Engineer: The target is the enamine deaminase RidA from Hyphomicrobiales: MMLERLNPASAPQPASAYSQAVAHSAGARRLVLSGQIGMTPGGEIVEGLEAQISQAFANFMAIVNAAGLGPEHVVKIVVYMVAGGDVAAYRRIRDKVFGAYPPASTYVVVAGLADPRFLFEVEGEAVG

The starting binder is a nanobody: EVQLVESGGGVVQPGGSLRLSCAASGFAIEDYIMYWYRQAAGIERELIASIFPIGITAYVDSVKGRFTISRDNSENTMYLQMNSLRAEDTGLYYCAAWDFYSPKGTLYWGQGTLVTVSS

How does it sit?

Analyst: The structures and binding outcomes here are all predictions, with no measurements behind them. Numbering runs sequentially along each chain rather than by an antibody scheme.

The nanobody covers a patch of helices and loops. In CDR1, Tyr35 hydrogen-bonds to target Gln55. In CDR2, Phe52, Ile54 and Ile56 lie across a surface that includes target Ala51, Ile93 and Lys96. In CDR3, Trp98, Phe100 and Tyr101 follow the target helix from Ala58 to Asn65. Framework Tyr37 and Leu47 meet target Glu44, while binder Asp61 sits near the like charge of target Glu47.

Engineer: The first round puts leucine in place of Ile33 and glutamate in place of Trp98. What happens?

Analyst: Ile33 grazes target Gln55 and Ala58, while Trp98 rests against target Pro41, Ala58, Asn59 and Ala62. The pair is expected to hurt greatly, and no reliable pose emerges. A carboxylate probably suits that partly nonpolar surface poorly, though the two mutations aren't separated.

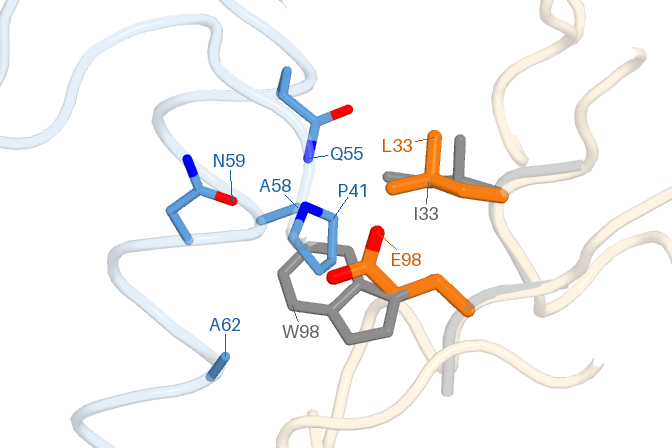
Glutamate in place of Trp98 and leucine in place of Ile33, overlaid on the earlier pose, with old side chains gray, new ones orange, and target Pro41, Gln55, Ala58, Asn59 and Ala62 blue. These views use one predicted model apiece and draw its polar contacts as dashes; some don't hold up in repeat predictions, and the text doesn't count them.

Engineer: What about tyrosine in place of Phe52, with leucine in place of Pro103?

Analyst: Phe52 nestles among target Val46, Ala51, Ser54 and Gln55; Pro103 skims target Asn65 and Ala66. This is expected to hurt. The binder's placement becomes uncertain, so crowding by the added hydroxyl is only a guess.

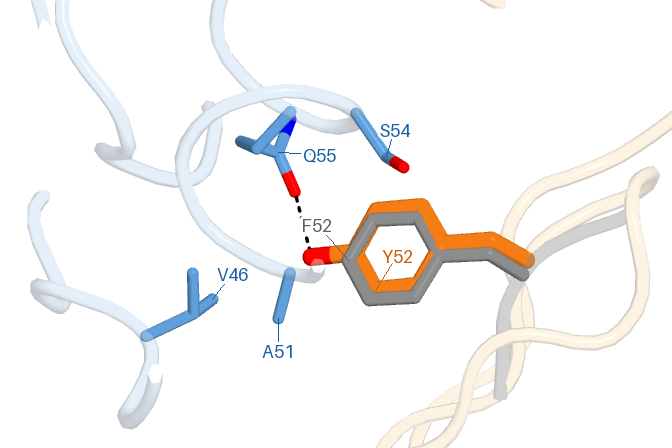
Tyrosine in place of Phe52, with target Val46, Ala51, Ser54 and Gln55.

Engineer: And isoleucine in place of Tyr35, with histidine in place of Phe52?

Analyst: Tyr35 leans on target Thr40 and bonds to Gln55, which binder Phe52 also touches. Replacing both is expected to hurt badly. No convincing pose remains, perhaps because isoleucine cannot make that hydrogen bond and histidine is smaller and more polar than phenylalanine.

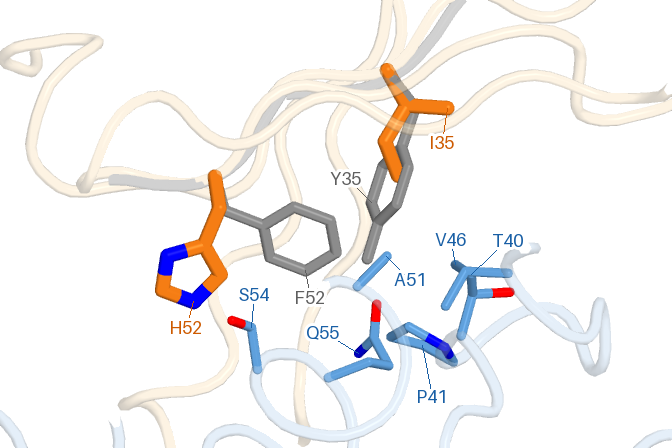
Isoleucine in place of Tyr35 and histidine in place of Phe52, overlaid on the earlier pose beside target Thr40, Val46 and Gln55.

Engineer: Next comes glutamine in place of Phe52 and isoleucine in place of Trp98.

Analyst: Those rings cover the target helix from Ala51 to Ala62. Their loss is expected to hurt severely. The complex is poorly defined, and the likely cost is broad, flat packing surface.

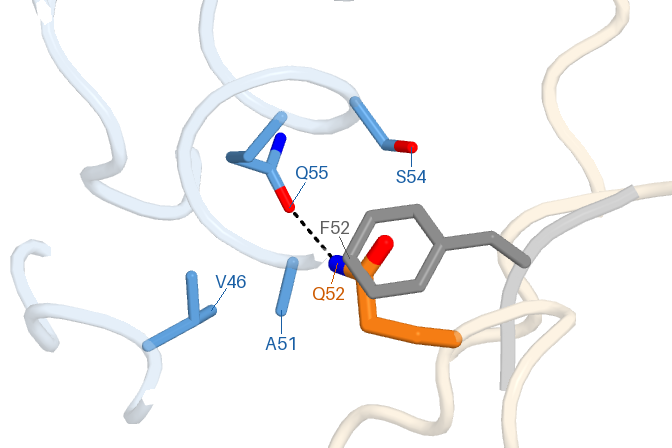
Glutamine in place of Phe52, with target Val46, Ala51, Ser54 and Gln55.

Engineer: How about threonine in place of Tyr35 and glutamine in place of Trp98?

Analyst: The originals reach neighboring target loop residues, Thr40 and Pro41, as well as the helix. This round is expected to hurt greatly, leaving the start as the running best. There is no dependable pose; smaller polar side chains may fail to span loop and helix.

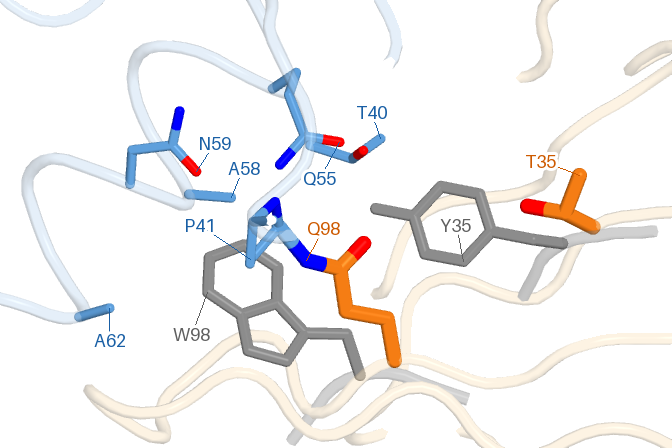
Threonine in place of Tyr35 and glutamine in place of Trp98, with target Thr40, Pro41, Gln55 and Ala58.

Engineer: What of tyrosine in place of Phe100 and threonine in place of Pro103?

Analyst: Phe100 sits on target Ala58, and Pro103 brushes target Asn65 and Ala66. Together the mutations are expected to help, and both enter the running best. Tyr100 covers target Ala58 and Ala62 and makes a backbone hydrogen bond to Asn65. Thr103 only grazes target Asn65, Ala66 and Gly68. Either mutation might let CDR3 settle closer to the helix.

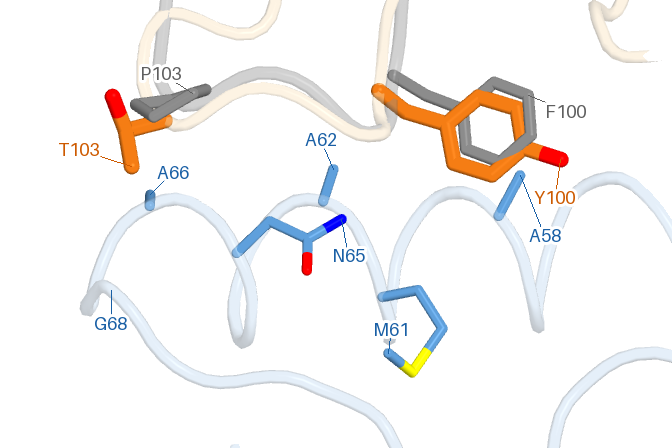
Tyrosine in place of Phe100 and threonine in place of Pro103, with target Ala58, Ala62, Asn65 and Ala66.

Engineer: On that background, what about glutamate in place of Phe52 and glutamine in place of Trp98?

Analyst: The rings' partners include target Val46, Ala51, Ala58 and Ala62. These mutations are expected to hurt heavily. No clear pose results, plausibly because charged and polar groups match those hydrocarbon side chains poorly.

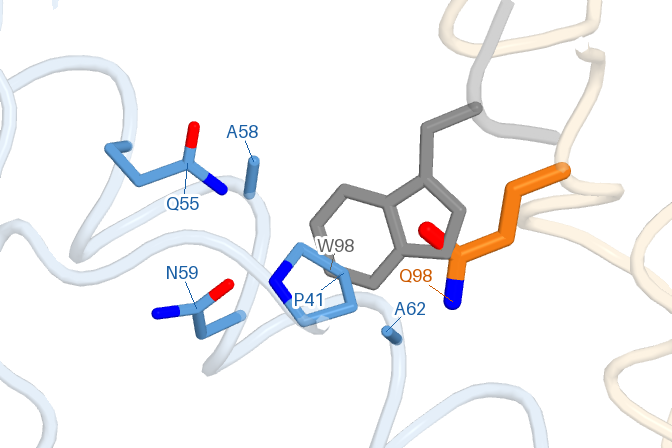
Glutamine in place of Trp98, with target Pro41, Ala58, Asn59 and Ala62.

Engineer: And serine in place of Tyr35, with histidine in place of Phe52?

Analyst: Both old residues meet target Gln55, and the change is expected to hurt a great deal. Ser35 holds no consistent contact. His52 hydrogen-bonds to target Ser54 and touches Gln55, but gives up Val46 and Ala51. Binder Tyr37 also loses target Glu44. One new hydrogen bond apparently cannot repay those losses.

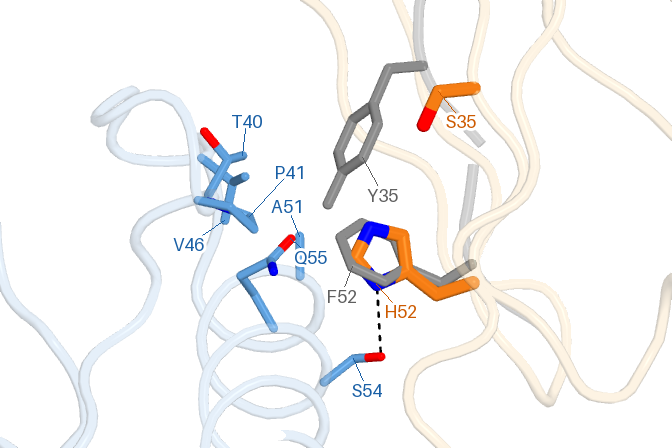
Serine in place of Tyr35 and histidine in place of Phe52, with target Thr40, Val46, Ser54 and Gln55.

Engineer: What does asparagine do in place of both Ile33 and Thr103?

Analyst: Ile33 lightly touches target Gln55 and Ala58, as Thr103 does the region around target Ala66. The pair is expected to hurt sharply, with no trustworthy pose. Such faint contacts don't explain it; Ile33 may support neighboring binder rings.

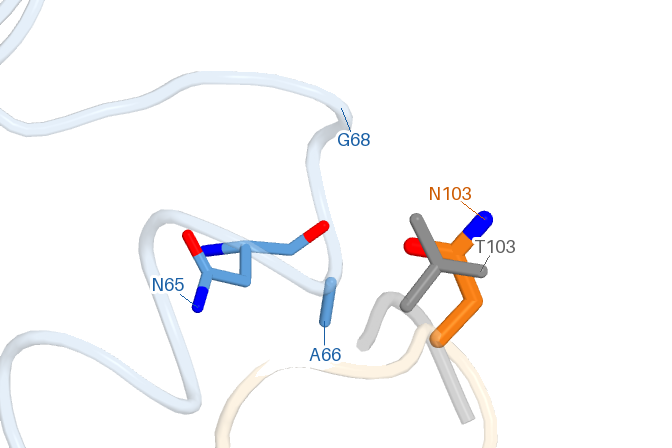
Asparagine in place of Thr103, with target Asn65, Ala66 and Gly68.

Engineer: Then asparagine in place of Ile56 and leucine in place of Tyr100?

Analyst: Ile56 lies against target Glu50, Ala51 and Ile93; Tyr100 meets target Ala58, Ala62 and Asn65. This is expected to hurt greatly. The pose is unresolved, possibly because packing weakens in two loops at once.

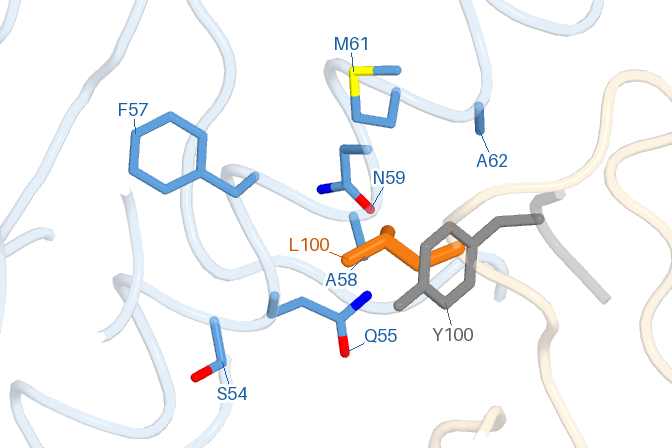
Leucine in place of Tyr100, overlaid on the earlier pose beside target Ala58, Met61 and Ala62.

Engineer: How do tryptophan in place of Tyr101 and arginine in place of Thr103 fare?

Analyst: Tyr101 makes a backbone hydrogen bond to target Asn65, while Thr103 skims target Asn65, Ala66 and Gly68. The round is expected to help, and both mutations carry forward. Trp101 keeps the bond and adds packing against target Met61. Arg103 rests on target Ala66 and hydrogen-bonds to its backbone. Greater reach probably matters, though neither mutation can take sole credit.

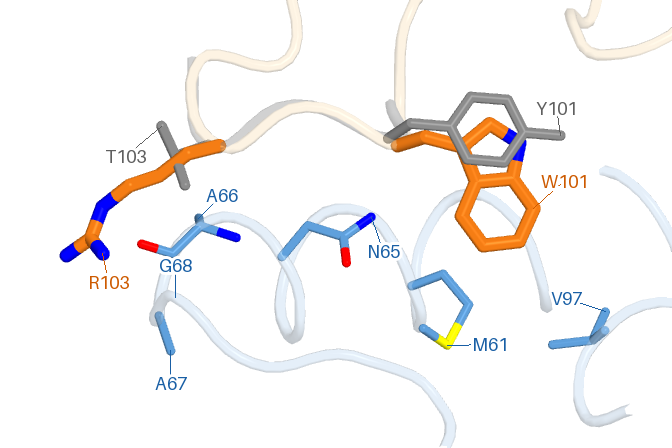
Tryptophan in place of Tyr101 and arginine in place of Thr103, with target Met61, Asn65, Ala66 and Val97.

Engineer: What about alanine in place of Ser50 and phenylalanine in place of Ile54?

Analyst: Ser50 scarcely reaches target Val46, and Ile54 leans on target Lys96. This pair is expected to help and joins the running best. Ala50 has no lasting target contact, but Phe54 spreads across target Arg92, Ile93 and Lys96, and binder Pro53 now meets that lysine too. A ring plausibly suits the long hydrocarbon stems of arginine and lysine, although Ala50 could contribute indirectly.

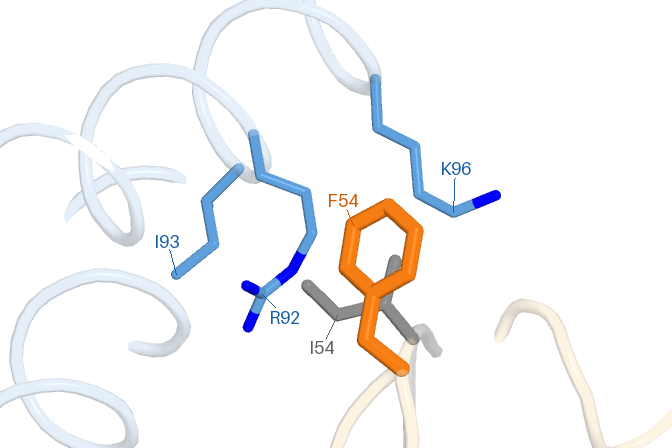
Phenylalanine in place of Ile54, with target Arg92, Ile93 and Lys96.

Engineer: And phenylalanine in place of Tyr35, with glycine in place of Arg103?

Analyst: Tyr35 engages target Thr40 and Gln55, and Arg103 lies on target Ala66. The mutations are expected to hurt severely. Phe35 keeps the packing but loses the hydrogen bond to target Gln55, while Gly103 merely brushes target Asn65 and Ala66. The missing hydroxyl, a looser CDR3, or both may be responsible.

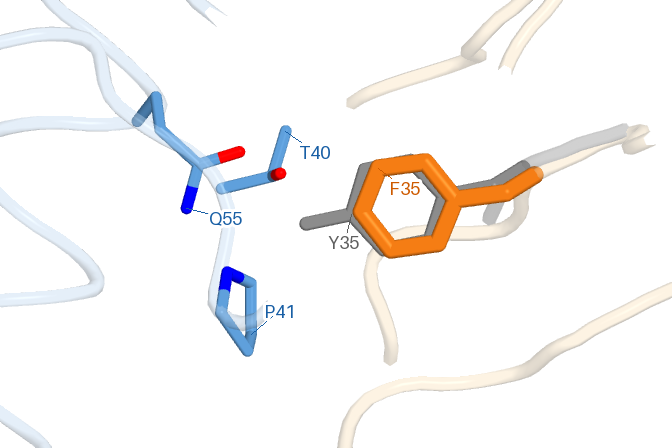
Phenylalanine in place of Tyr35, with target Thr40, Pro41 and Gln55.

Engineer: What about leucine in place of Phe52 and tyrosine in place of the binder's own Ala58?

Analyst: Phe52 contacts target Val46, Ala51, Ser54 and Gln55; binder Ala58 grazes target Val46, Glu47 and Ala51. This combination is expected to hurt greatly. Leu52 retains only target Ala51, while Tyr58 presses against all three of the alanine's neighbors and bonds to the backbone of target Glu47.

Nearby, binder Pro53 trades target Lys96 for a backbone hydrogen bond to Ser54, binder Phe54 trades target Arg92 for Val97, and binder Ile56 loses target Ala51. CDR2 seems to shift, with its gains failing to cover its losses.

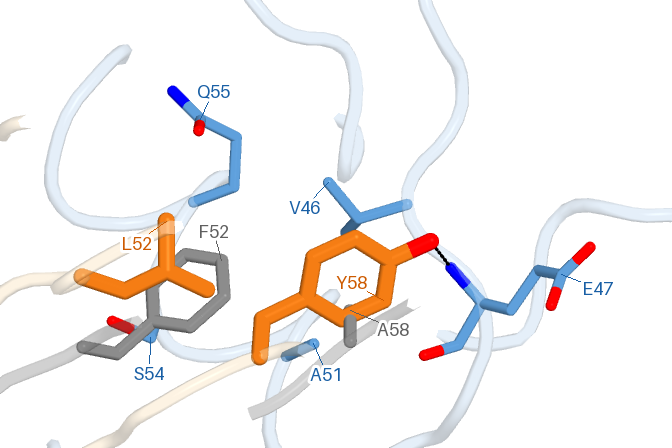
Leucine in place of Phe52 and tyrosine in place of binder Ala58, with target Val46, Glu47, Ala51, Ser54 and Gln55.

Engineer: And asparagine in place of Tyr35, with histidine in place of Trp98?

Analyst: The old pair spans target Thr40, Pro41 and the helix from Gln55 to Ala62. Swapping them is expected to hurt badly. No credible pose appears; the shorter replacements probably leave that span unfilled.

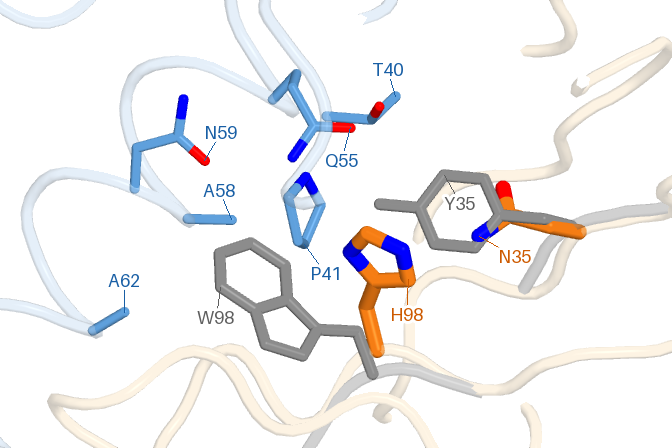
Asparagine in place of Tyr35 and histidine in place of Trp98, overlaid on the earlier pose beside target Thr40, Pro41, Gln55 and Ala62.

Engineer: Which design leads overall?

Analyst: The one carrying Ala50, Phe54, Tyr100, Trp101 and Arg103: EVQLVESGGGVVQPGGSLRLSCAASGFAIEDYIMYWYRQAAGIERELIAAIFPFGITAYVDSVKGRFTISRDNSENTMYLQMNSLRAEDTGLYYCAAWDYWSRKGTLYWGQGTLVTVSS

Together these mutations are expected to help greatly relative to the start, and the modelled interface is confident. In it, binder Trp101 reaches target Met61, Pro71 and Val97, and salt bridges join binder Asp31 to target Lys96 and binder Lys64 to target Glu47.

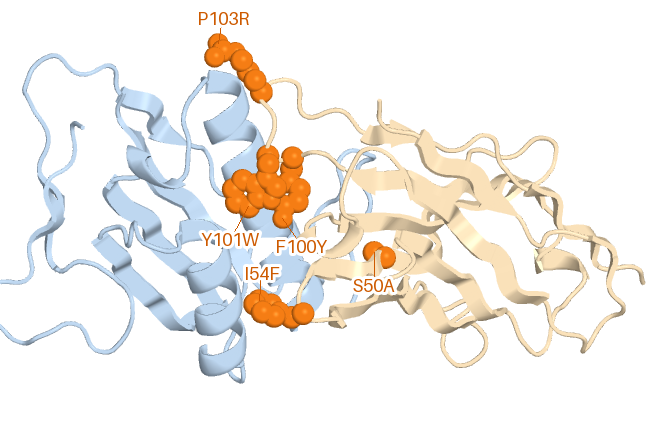
The whole final complex, with the target pale blue, the binder pale orange, and side chains that differ from the start as orange spheres.

Engineer: So what does this target want from a binder?

Analyst: The predictions favor an aromatic center: Tyr35 with its hydroxyl bonded to target Gln55, Phe52 over target Val46 and Ala51, and Trp98 across target Pro41, Ala58 and Ala62. Around it, they favor large rings at binder positions 54, 100 and 101, isoleucines at 33 and 56, and arginine at 103 beside target Ala66.

They disfavor shrinking the central rings or replacing them with charged or more polar side chains, even when a new hydrogen bond appears. Because every round pairs two mutations, these preferences for individual positions remain inferences.